The target is a helix-turn-helix transcriptional regulator from Alphaproteobacteria.

Target sequence: MPKVADTSEHERDLGKLGDAIRARRQALKVSQEALADAAGINRTHMGEVERGKRNISFMSIVKIATAMDAKASDIIAEAGL

Starting nanobody, numbered sequentially along its chain: EVQLLESGGGLVQPGGSLRLSCAASGFTFSSVFMSWVRQAPGKGPEWVSGINPDDGKTYYADSVKGRFTISRDNSKNTLYLQMNSLRAEDTAVYYCARIGILGPGRGKGYRGQGTLVTVSS

Predicted structure:
């Protein structure tokens, strides 16, 4: 049977991913709205993604990474995942 | 083959103006979010401005808002950056980028070799 702790681990992982995305964006000095638009992601969702409040798809991670001139694997590694 | 050729850089005095151009070929320019990115000597890249291909919405870094204007001419496959009220801190190599901010993307050549802007007395 799945454990309740699995859900909590997913929330922590989304937070780590969001932190890694935010760190790269801030280093480039790109606004959340511009990054979302460049990545083809809904403009209102980017803030939720960075706060770990949205379970984004793998393809969305790739689009965000590509918009920041990065590989998805680099962002995942920076997140500790 | 994707090619991006930046031009229009040079030496200007503080307060001056320059217009940068980026000639694009080898892809469907009208369908791509295009950006200007700059890199000052000894510093990391800094995104400057971007323009949405579908609705034409423009985006600017806080450091350039009100001074720089991005535009595109799809009939000429050309991206532009009008830079006014230039400051010493605007000194950098300026690149245009095809996908997102800066980089080769999956293919290659998603940015040109850049054009140098020097703002100095």
């Amino acid at each position: 049977m799945p454990k309740v702790a699995d859900t909590s681990e997913h929330e922590r992982d989304l937070g780590k991913l969001g932190d890694a995305i935010r760190a790269r964006r801030q280093a480039l000095k790109v606004s959340q709205e511009a990054l979302a638009d460049a990545a083809g992601i809904n403009r209102t969702h980017m803030g939720e993604v960075e706060r770990g409040k949205r379970n984004i798809s793998f393809m969305s991670i790739v689009k965000i990474a590509t918009a920041m001139d990065a590989k998805a694997s680099d962002i995942i590694a920076e997140a500790g995942l | 083959e994707v090619q991006l050729l930046e031009s229009g850089g040079g030496l200007v005095q503080p307060g001056g103006s320059l217009r940068l151009s980026c000639a694009a070929s080898g892809f469907t320019f009208s369908s791509v979010f295009m950006s200007w990115v700059r890199q000052a000597p000894g510093k990391g890249p800094e995104w400057v401005s971007g323009i949405n291909p579908d609705d034409g919405k423009t985006y600017y870094a806080d450091s350039v808002k009100g001074r720089f204007t991005i535009s595109r001419d799809n009939s000429k496959n050309t991206l532009y950056l009008q830079m006014n009220s230039l400051r010493a801190e605007d000194t950098a190599v300026y690149y245009c980028a095809r996908i997102g901010i800066l980089g080769p993307g999956r293919g290659k050549g998603y940015r040109g070799q850049g054009t140098l802007v020097t703002v100095s007395s």

All structures and effects on binding described here are computed predictions, not laboratory measurements.

Problem: In the binder's CDR2, Lys57 forms a salt bridge with target Glu33, close to the positive target Arg43. In CDR3, Gly100 grazes target Ala38 and Ala67. What does Lys57Arg/Gly100Val do?

Solution: It brings a large predicted loss, and no reliable binding arrangement emerges. Arginine preserves the charge, so suspicion falls on valine, whose branched side chain may not fit where glycine sits. The starting design remains the current lead.

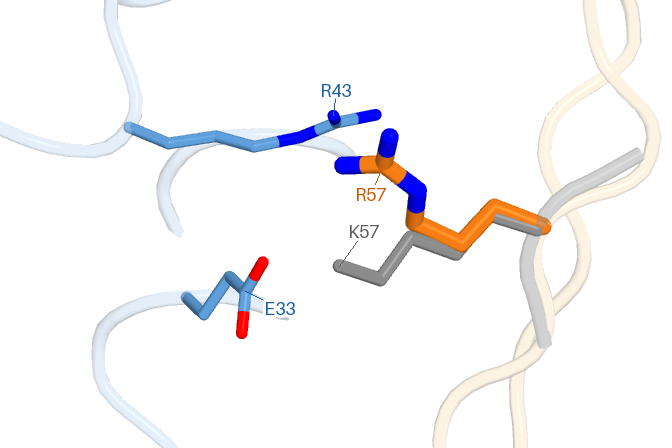
Lys57Arg, overlaid on the starting pose, with the old side chain gray, the new one orange and target Glu33 and Arg43 blue. Dashes in these pictures mark polar contacts in a single prediction; only those that persist from model to model count as bonds in the text.

Problem: Tyr59 in CDR2 lies against target Glu33, Ala34 and Asp37, and hydrogen bonds to Asp37 and Arg43. Ile99 in CDR3 rests on target Thr66. How does Tyr59Lys/Ile99Asn fare?

Solution: The pair is predicted to be very harmful. Lysine lacks the flat ring and may repel target Arg43, while asparagine offers less nonpolar surface than isoleucine. Either could be responsible.

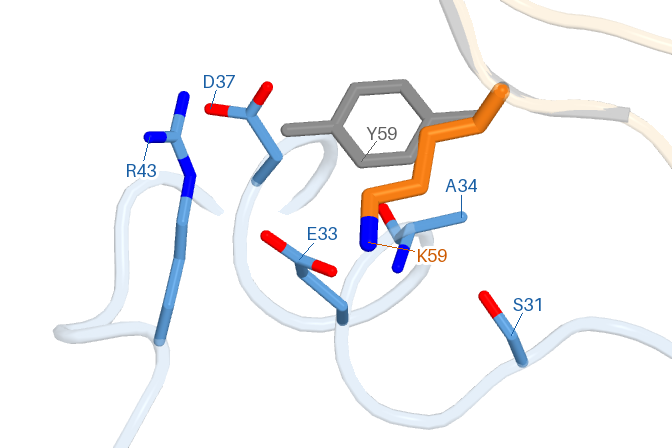
Tyr59Lys beside target Glu33, Ala34, Asp37 and Arg43.

Problem: The binder's Ser31 (CDR1) and Pro53 (CDR2) make no lasting target contact. Its Asp55 forms a salt bridge with target Arg43 but sits near the negative target Asp37. What follows from Ser31Arg/Pro53Thr/Asp55Ser?

Solution: A large predicted loss follows. The salt bridge may be worth more than relief from repulsion, or replacing proline may loosen CDR2. This candidate cannot separate the substitutions.

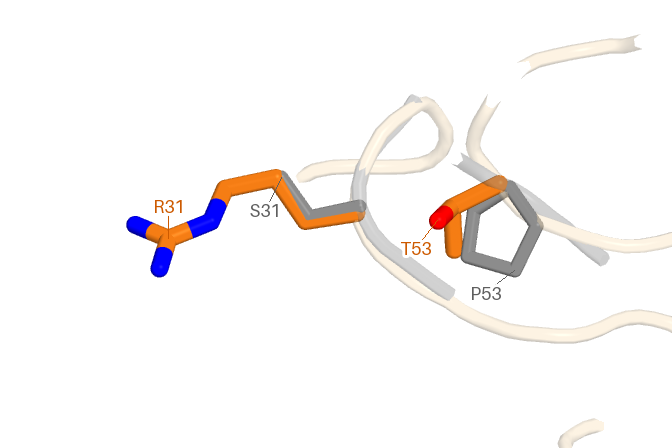
Ser31Arg/Pro53Thr, with no target residue near enough to draw.

Problem: Phe33 in CDR1 presses against target Asp37 and Ala38, while Leu102 in CDR3 has no steady partner. What is the effect of Phe33Glu/Leu102Gln?

Solution: It is predicted to be severely harmful, and the binder can no longer be placed with confidence. A plausible cause is that glutamate removes the ring and sets a negative charge beside target Asp37.

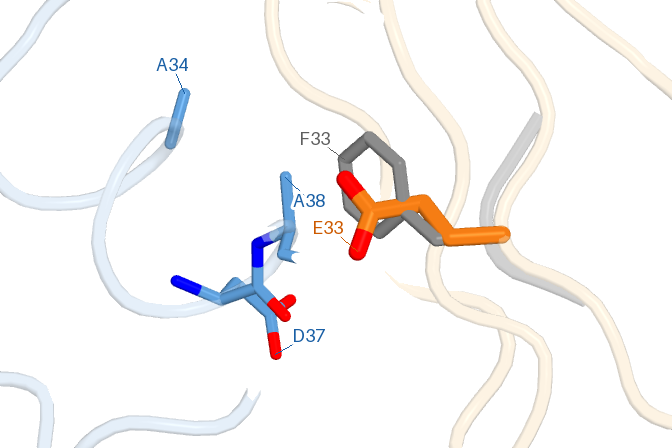
Phe33Glu with target Ala34, Asp37 and Ala38.

Problem: Tyr59Asp/Leu102Tyr/Pro104Gly replaces the tyrosine bonded to target Asp37 and Arg43, the unengaged Leu102, and a CDR3 proline that brushes target Asp69. Where does that leave the binder?

Solution: The predicted loss is large. Aspartate is probably too short to reproduce the tyrosine's contacts, and it faces an acidic patch. Exchanging proline for glycine may also make CDR3 floppier.

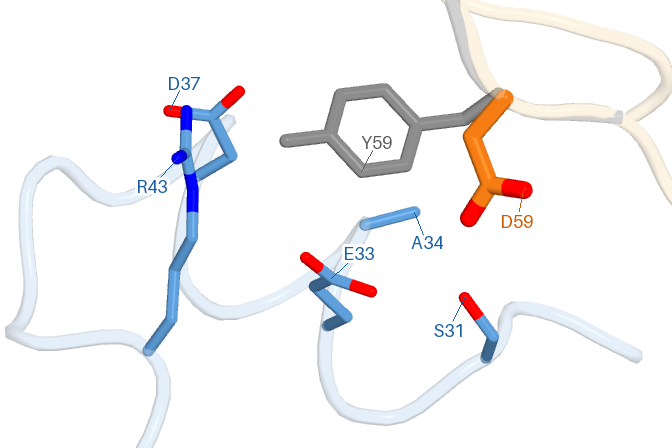
Tyr59Asp among target Glu33, Ala34, Asp37 and Arg43.

Problem: Binder Phe33 covers target Asp37 and Ala38, and Gly103 in CDR3 just reaches target Asp69. What about Phe33Val/Gly103Arg?

Solution: This candidate is predicted to be very harmful. Valine is nonpolar but may be too small to stand in for the ring. Arginine could in principle pair with target Asp69, but no dependable complex supports that idea.

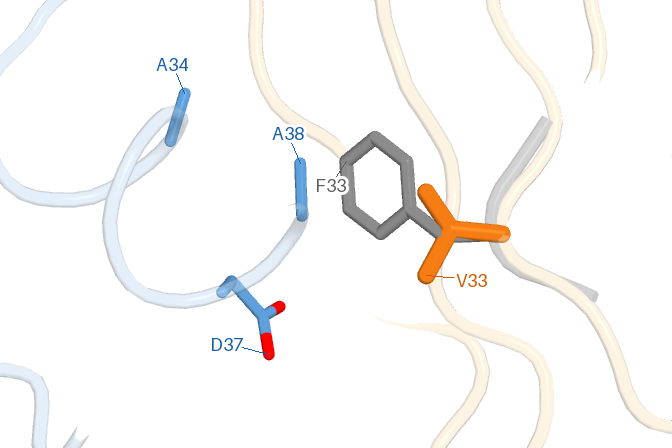
Phe33Val next to target Ala34, Asp37 and Ala38.

Problem: Phe33Ile/Ile101Met alters the same ring over target Asp37 and Ala38, plus a CDR3 residue in faint contact with target Ala67. What happens when both stay hydrophobic?

Solution: The result is a large predicted loss. Shape may matter as well as oiliness, since branched isoleucine cannot present a flat face, though the methionine could share the blame.

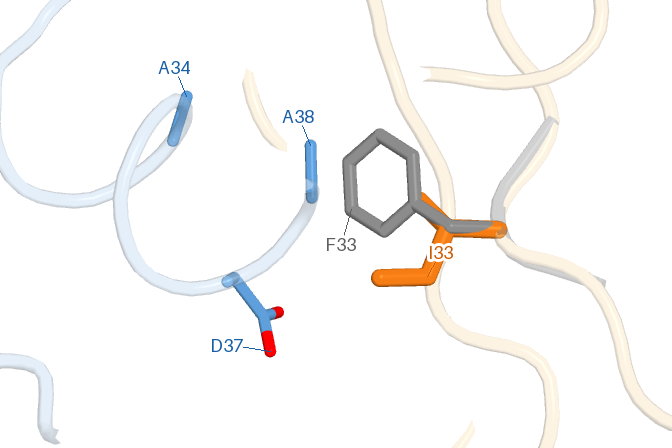
Phe33Ile facing target Ala34, Asp37 and Ala38.

Problem: Binder Tyr59 both lies on the target helix and bonds to target Asp37 and Arg43, whereas Leu102 holds nothing steadily. How does Tyr59Gln/Leu102His compare?

Solution: It is predicted to be strongly harmful. Glutamine can hydrogen bond and adds no charge, which suggests that the ring's packing and reach matter too. The histidine's part is unresolved.

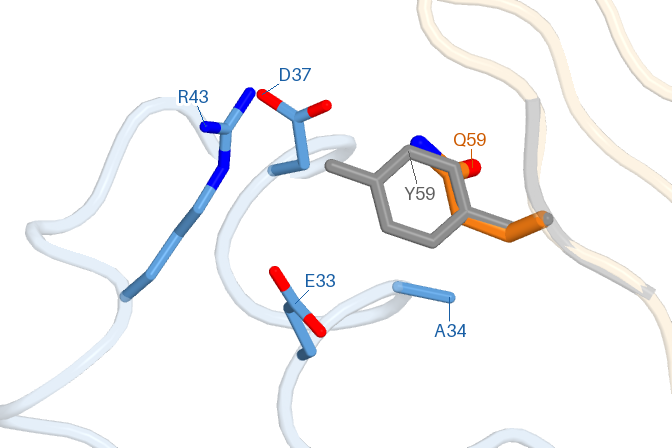
Tyr59Gln with target Glu33, Ala34, Asp37 and Arg43.

Problem: Phe33Met/Ile99Met puts flexible side chains where the binder meets target Asp37 and Ala38 (Phe33) and target Thr66 (Ile99). What should we expect?

Solution: A large loss is predicted. Methionine can adapt to a surface, but it gives up freedom in doing so and may replace the stiffer originals poorly.

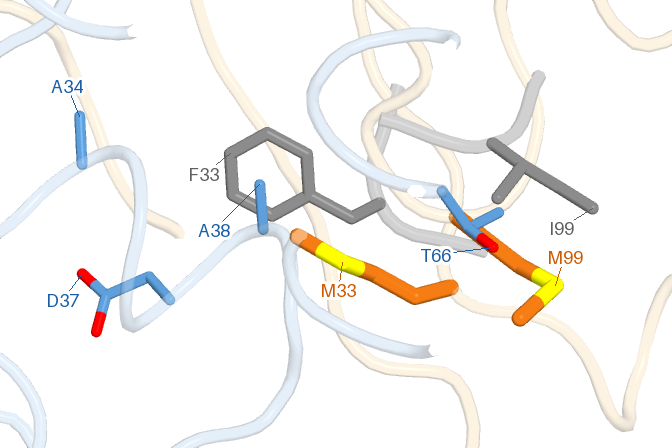
Phe33Met/Ile99Met near target Ala34, Asp37, Ala38 and Thr66.

Problem: In CDR3, Ile101 only skims target Ala67, and Gly103 only skims target Asp69. What comes of Ile101Asp/Gly103Ser?

Solution: The substitutions are predicted to be very harmful, which such light contacts do not readily explain. Perhaps a charge is unwelcome near the nonpolar target Leu28, Val30 and Ala67, or the loop needs its glycine.

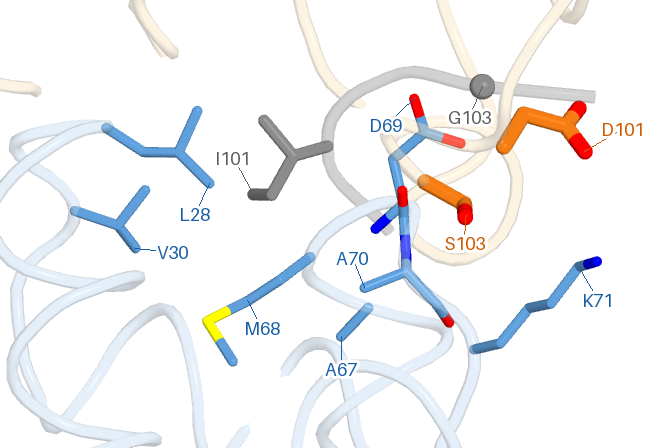
Ile101Asp/Gly103Ser with target residues including Leu28, Val30, Ala67 and Asp69.

Problem: Binder Lys57 pairs with target Glu33 near target Arg43, and binder Pro104 lightly touches target Asp69. How does Lys57Arg/Pro104Leu fare?

Solution: It gives a predicted gain and becomes the current lead. Arg57 keeps the salt bridge and the same positive neighbour. Leu104 settles against target Asp69, and binder residues 101, 102 and 104 gain backbone hydrogen bonds to it. The binder shifts, giving up framework Glu46's contact with target Lys29 and framework Trp47's backbone bond to target Leu28.

Unlike proline, leucine has a backbone NH to donate, which may help CDR3 gather around the carboxylate. Neither substitution is tested alone, but arginine's presence here further implicates Gly100Val in the first candidate.

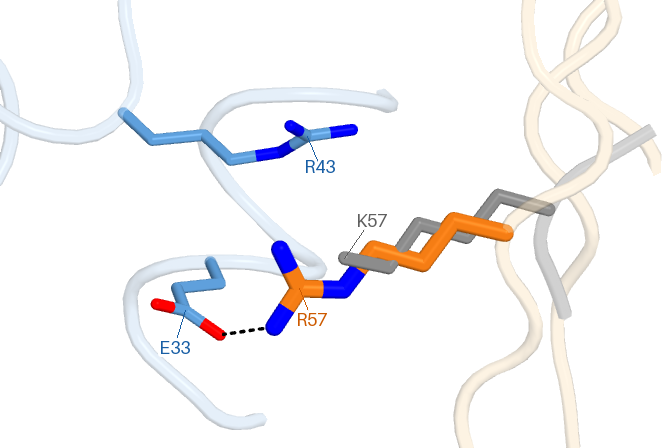
Lys57Arg with target Glu33 and Arg43.

Problem: Binder Ile101 now rests on target Val30, with backbone bonds to Ala67 and Asp69. Leu104 holds target Asp69, and Phe33 still covers target Asp37 and Ala38. What does Phe33Ile/Ile101Leu/Leu104Gln do?

Solution: Against the current lead, the predicted loss is large. Phe33Ile has now accompanied a loss in two settings, making it the main suspect, although glutamine may also weaken packing at position 104.

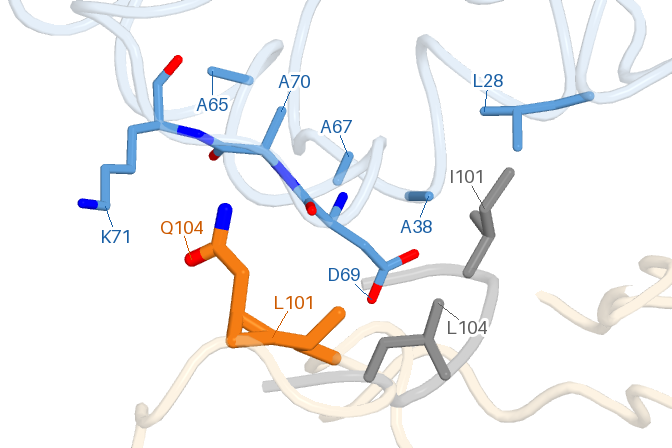
Ile101Leu/Leu104Gln near target Leu28, Ala38, Ala67 and Asp69.

Problem: Binder Arg57 pairs with target Glu33, Ile99 grazes target Thr66 and Asp69, and Ile101 bonds through its backbone to target Ala67 and Asp69. What about Arg57Lys/Ile99Gly/Ile101Pro?

Solution: This combination is predicted to be severely harmful. Proline removes the backbone NH at a position that relies on backbone bonding, and it constrains the loop. That seems the likeliest cause, though the return to lysine may contribute.

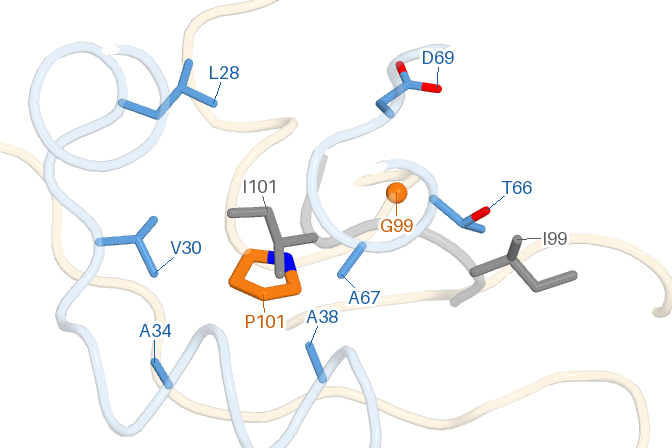
Ile99Gly/Ile101Pro with target Val30, Thr66, Ala67 and Asp69.

Problem: Phe33Tyr/Gly100Asp adds a hydroxyl to the ring on target Asp37 and Ala38, and replaces a glycine that brushes target Thr66, Ala67 and Asp69. Which way does it go?

Solution: It ends in a large predicted loss. The new aspartate probably repels target Asp69, so we cannot tell whether tyrosine alone would be tolerated.

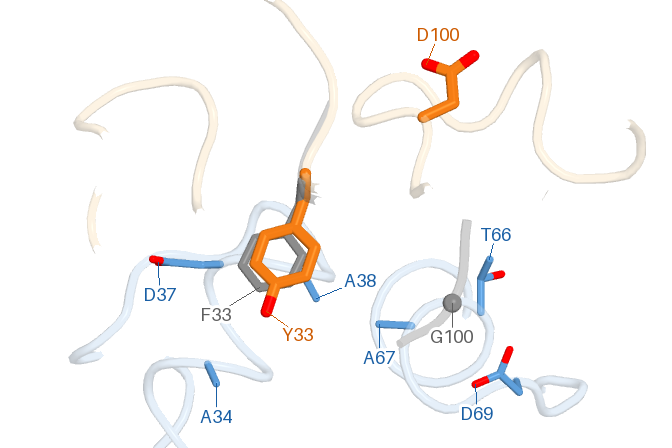
Phe33Tyr/Gly100Asp beside target Asp37, Ala38, Ala67 and Asp69.

Problem: Asn52 in CDR2 touches and hydrogen bonds to target Asp37. In CDR3, Gly100 skims target Thr66, Ala67 and Asp69, and Gly105 also skims Asp69. What is the effect of Asn52Ser/Gly100Ser/Gly105Ser?

Solution: It is predicted to be helpful, and all three serines pass into the current lead. Ser52 keeps the bond to target Asp37. Ser100 fits against target Ala67 and hydrogen bonds to Asp69, which also gains a backbone bond from binder Ser105 while losing the one from Ile101. Binder Asp55 no longer sits close to target Asp37.

Being small, polar and uncharged, serine may suit position 100 in a way valine and aspartate do not, but the gain belongs to the set.

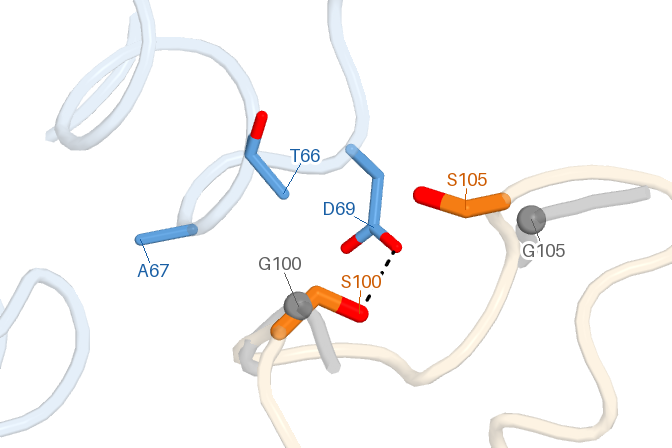
Gly100Ser/Gly105Ser with target Thr66, Ala67 and Asp69.

Problem: Binder Ile99 now makes only glancing contact with target Ala38, Thr66 and Ala67. Ile101 lies against target Leu28, Val30 and Ala38, its backbone bonded to that of Ala67. How does Ile99Gly/Ile101Leu fare?

Solution: A predicted gain makes this candidate the current lead. Gly99 just grazes target Thr66. Leu101 keeps the backbone bond and nestles against target Val30, Ala38 and Ala67, while binder Asp55 again approaches target Asp37.

Leucine's shape may fit this nonpolar patch better, and Ile99 appears dispensable in the shifted pose. Both substitutions appeared in earlier losses, which points to their companions there, especially Ile101Pro and Phe33Ile.

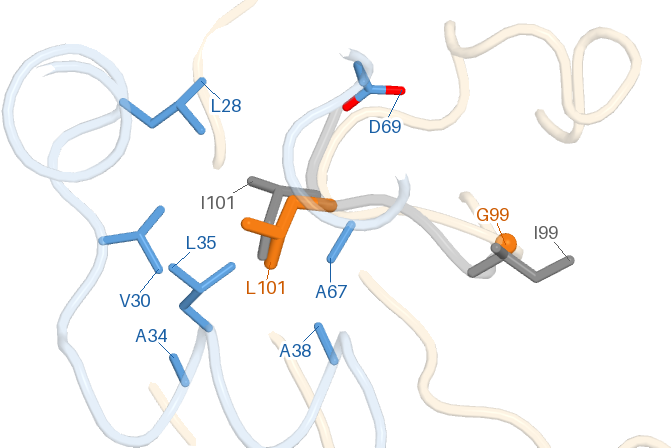
Ile99Gly/Ile101Leu among target Leu28, Val30, Ala38, Ala67 and Asp69.

This last candidate is the best overall, with a large predicted gain over the start and a confidently modelled interface. It carries Asn52Ser/Lys57Arg/Ile99Gly/Gly100Ser/Ile101Leu/Pro104Leu/Gly105Ser.

Final sequence: EVQLLESGGGLVQPGGSLRLSCAASGFTFSSVFMSWVRQAPGKGPEWVSGISPDDGRTYYADSVKGRFTISRDNSKNTLYLQMNSLRAEDTAVYYCARGSLLGLSRGKGYRGQGTLVTVSS

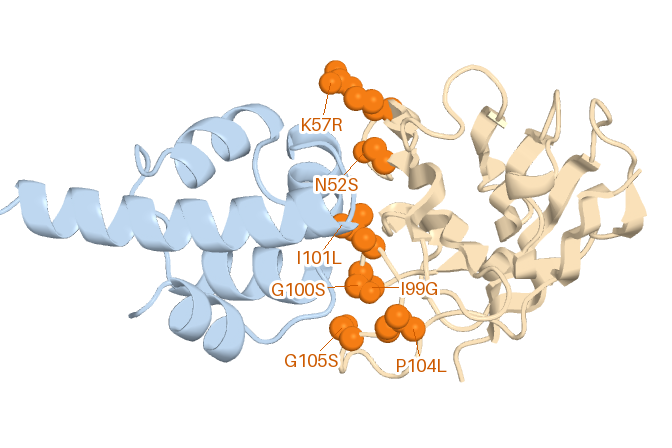
The final complex, with the target pale blue, the binder pale orange and side chains that differ from the start as orange spheres.

What, then, does this target want from a binder? Along the target helix from Glu33 to Ala38, the predictions favor aromatic rings, binder Phe33 and Tyr59, with framework Trp47 against target Val30 and Ala34. Every candidate replacing Phe33 or Tyr59 shows a large predicted loss, though always alongside other substitutions. Around them, the favored CDR2 offers polar partners: Arg57 for target Glu33, Asp55 for target Arg43, and Ser52 for target Asp37 and Arg43.

In CDR3, the predictions favor a small polar residue at 100, a hydrophobic one at 101 whose backbone bonds to target Ala67, and a loop that surrounds target Asp69 with hydrogen bonds from Ser100 and the backbones of Leu102 and Leu104. They argue against proline at 101 or 104, valine at 100, and acidic side chains at binder positions 33, 59, 100 and 101.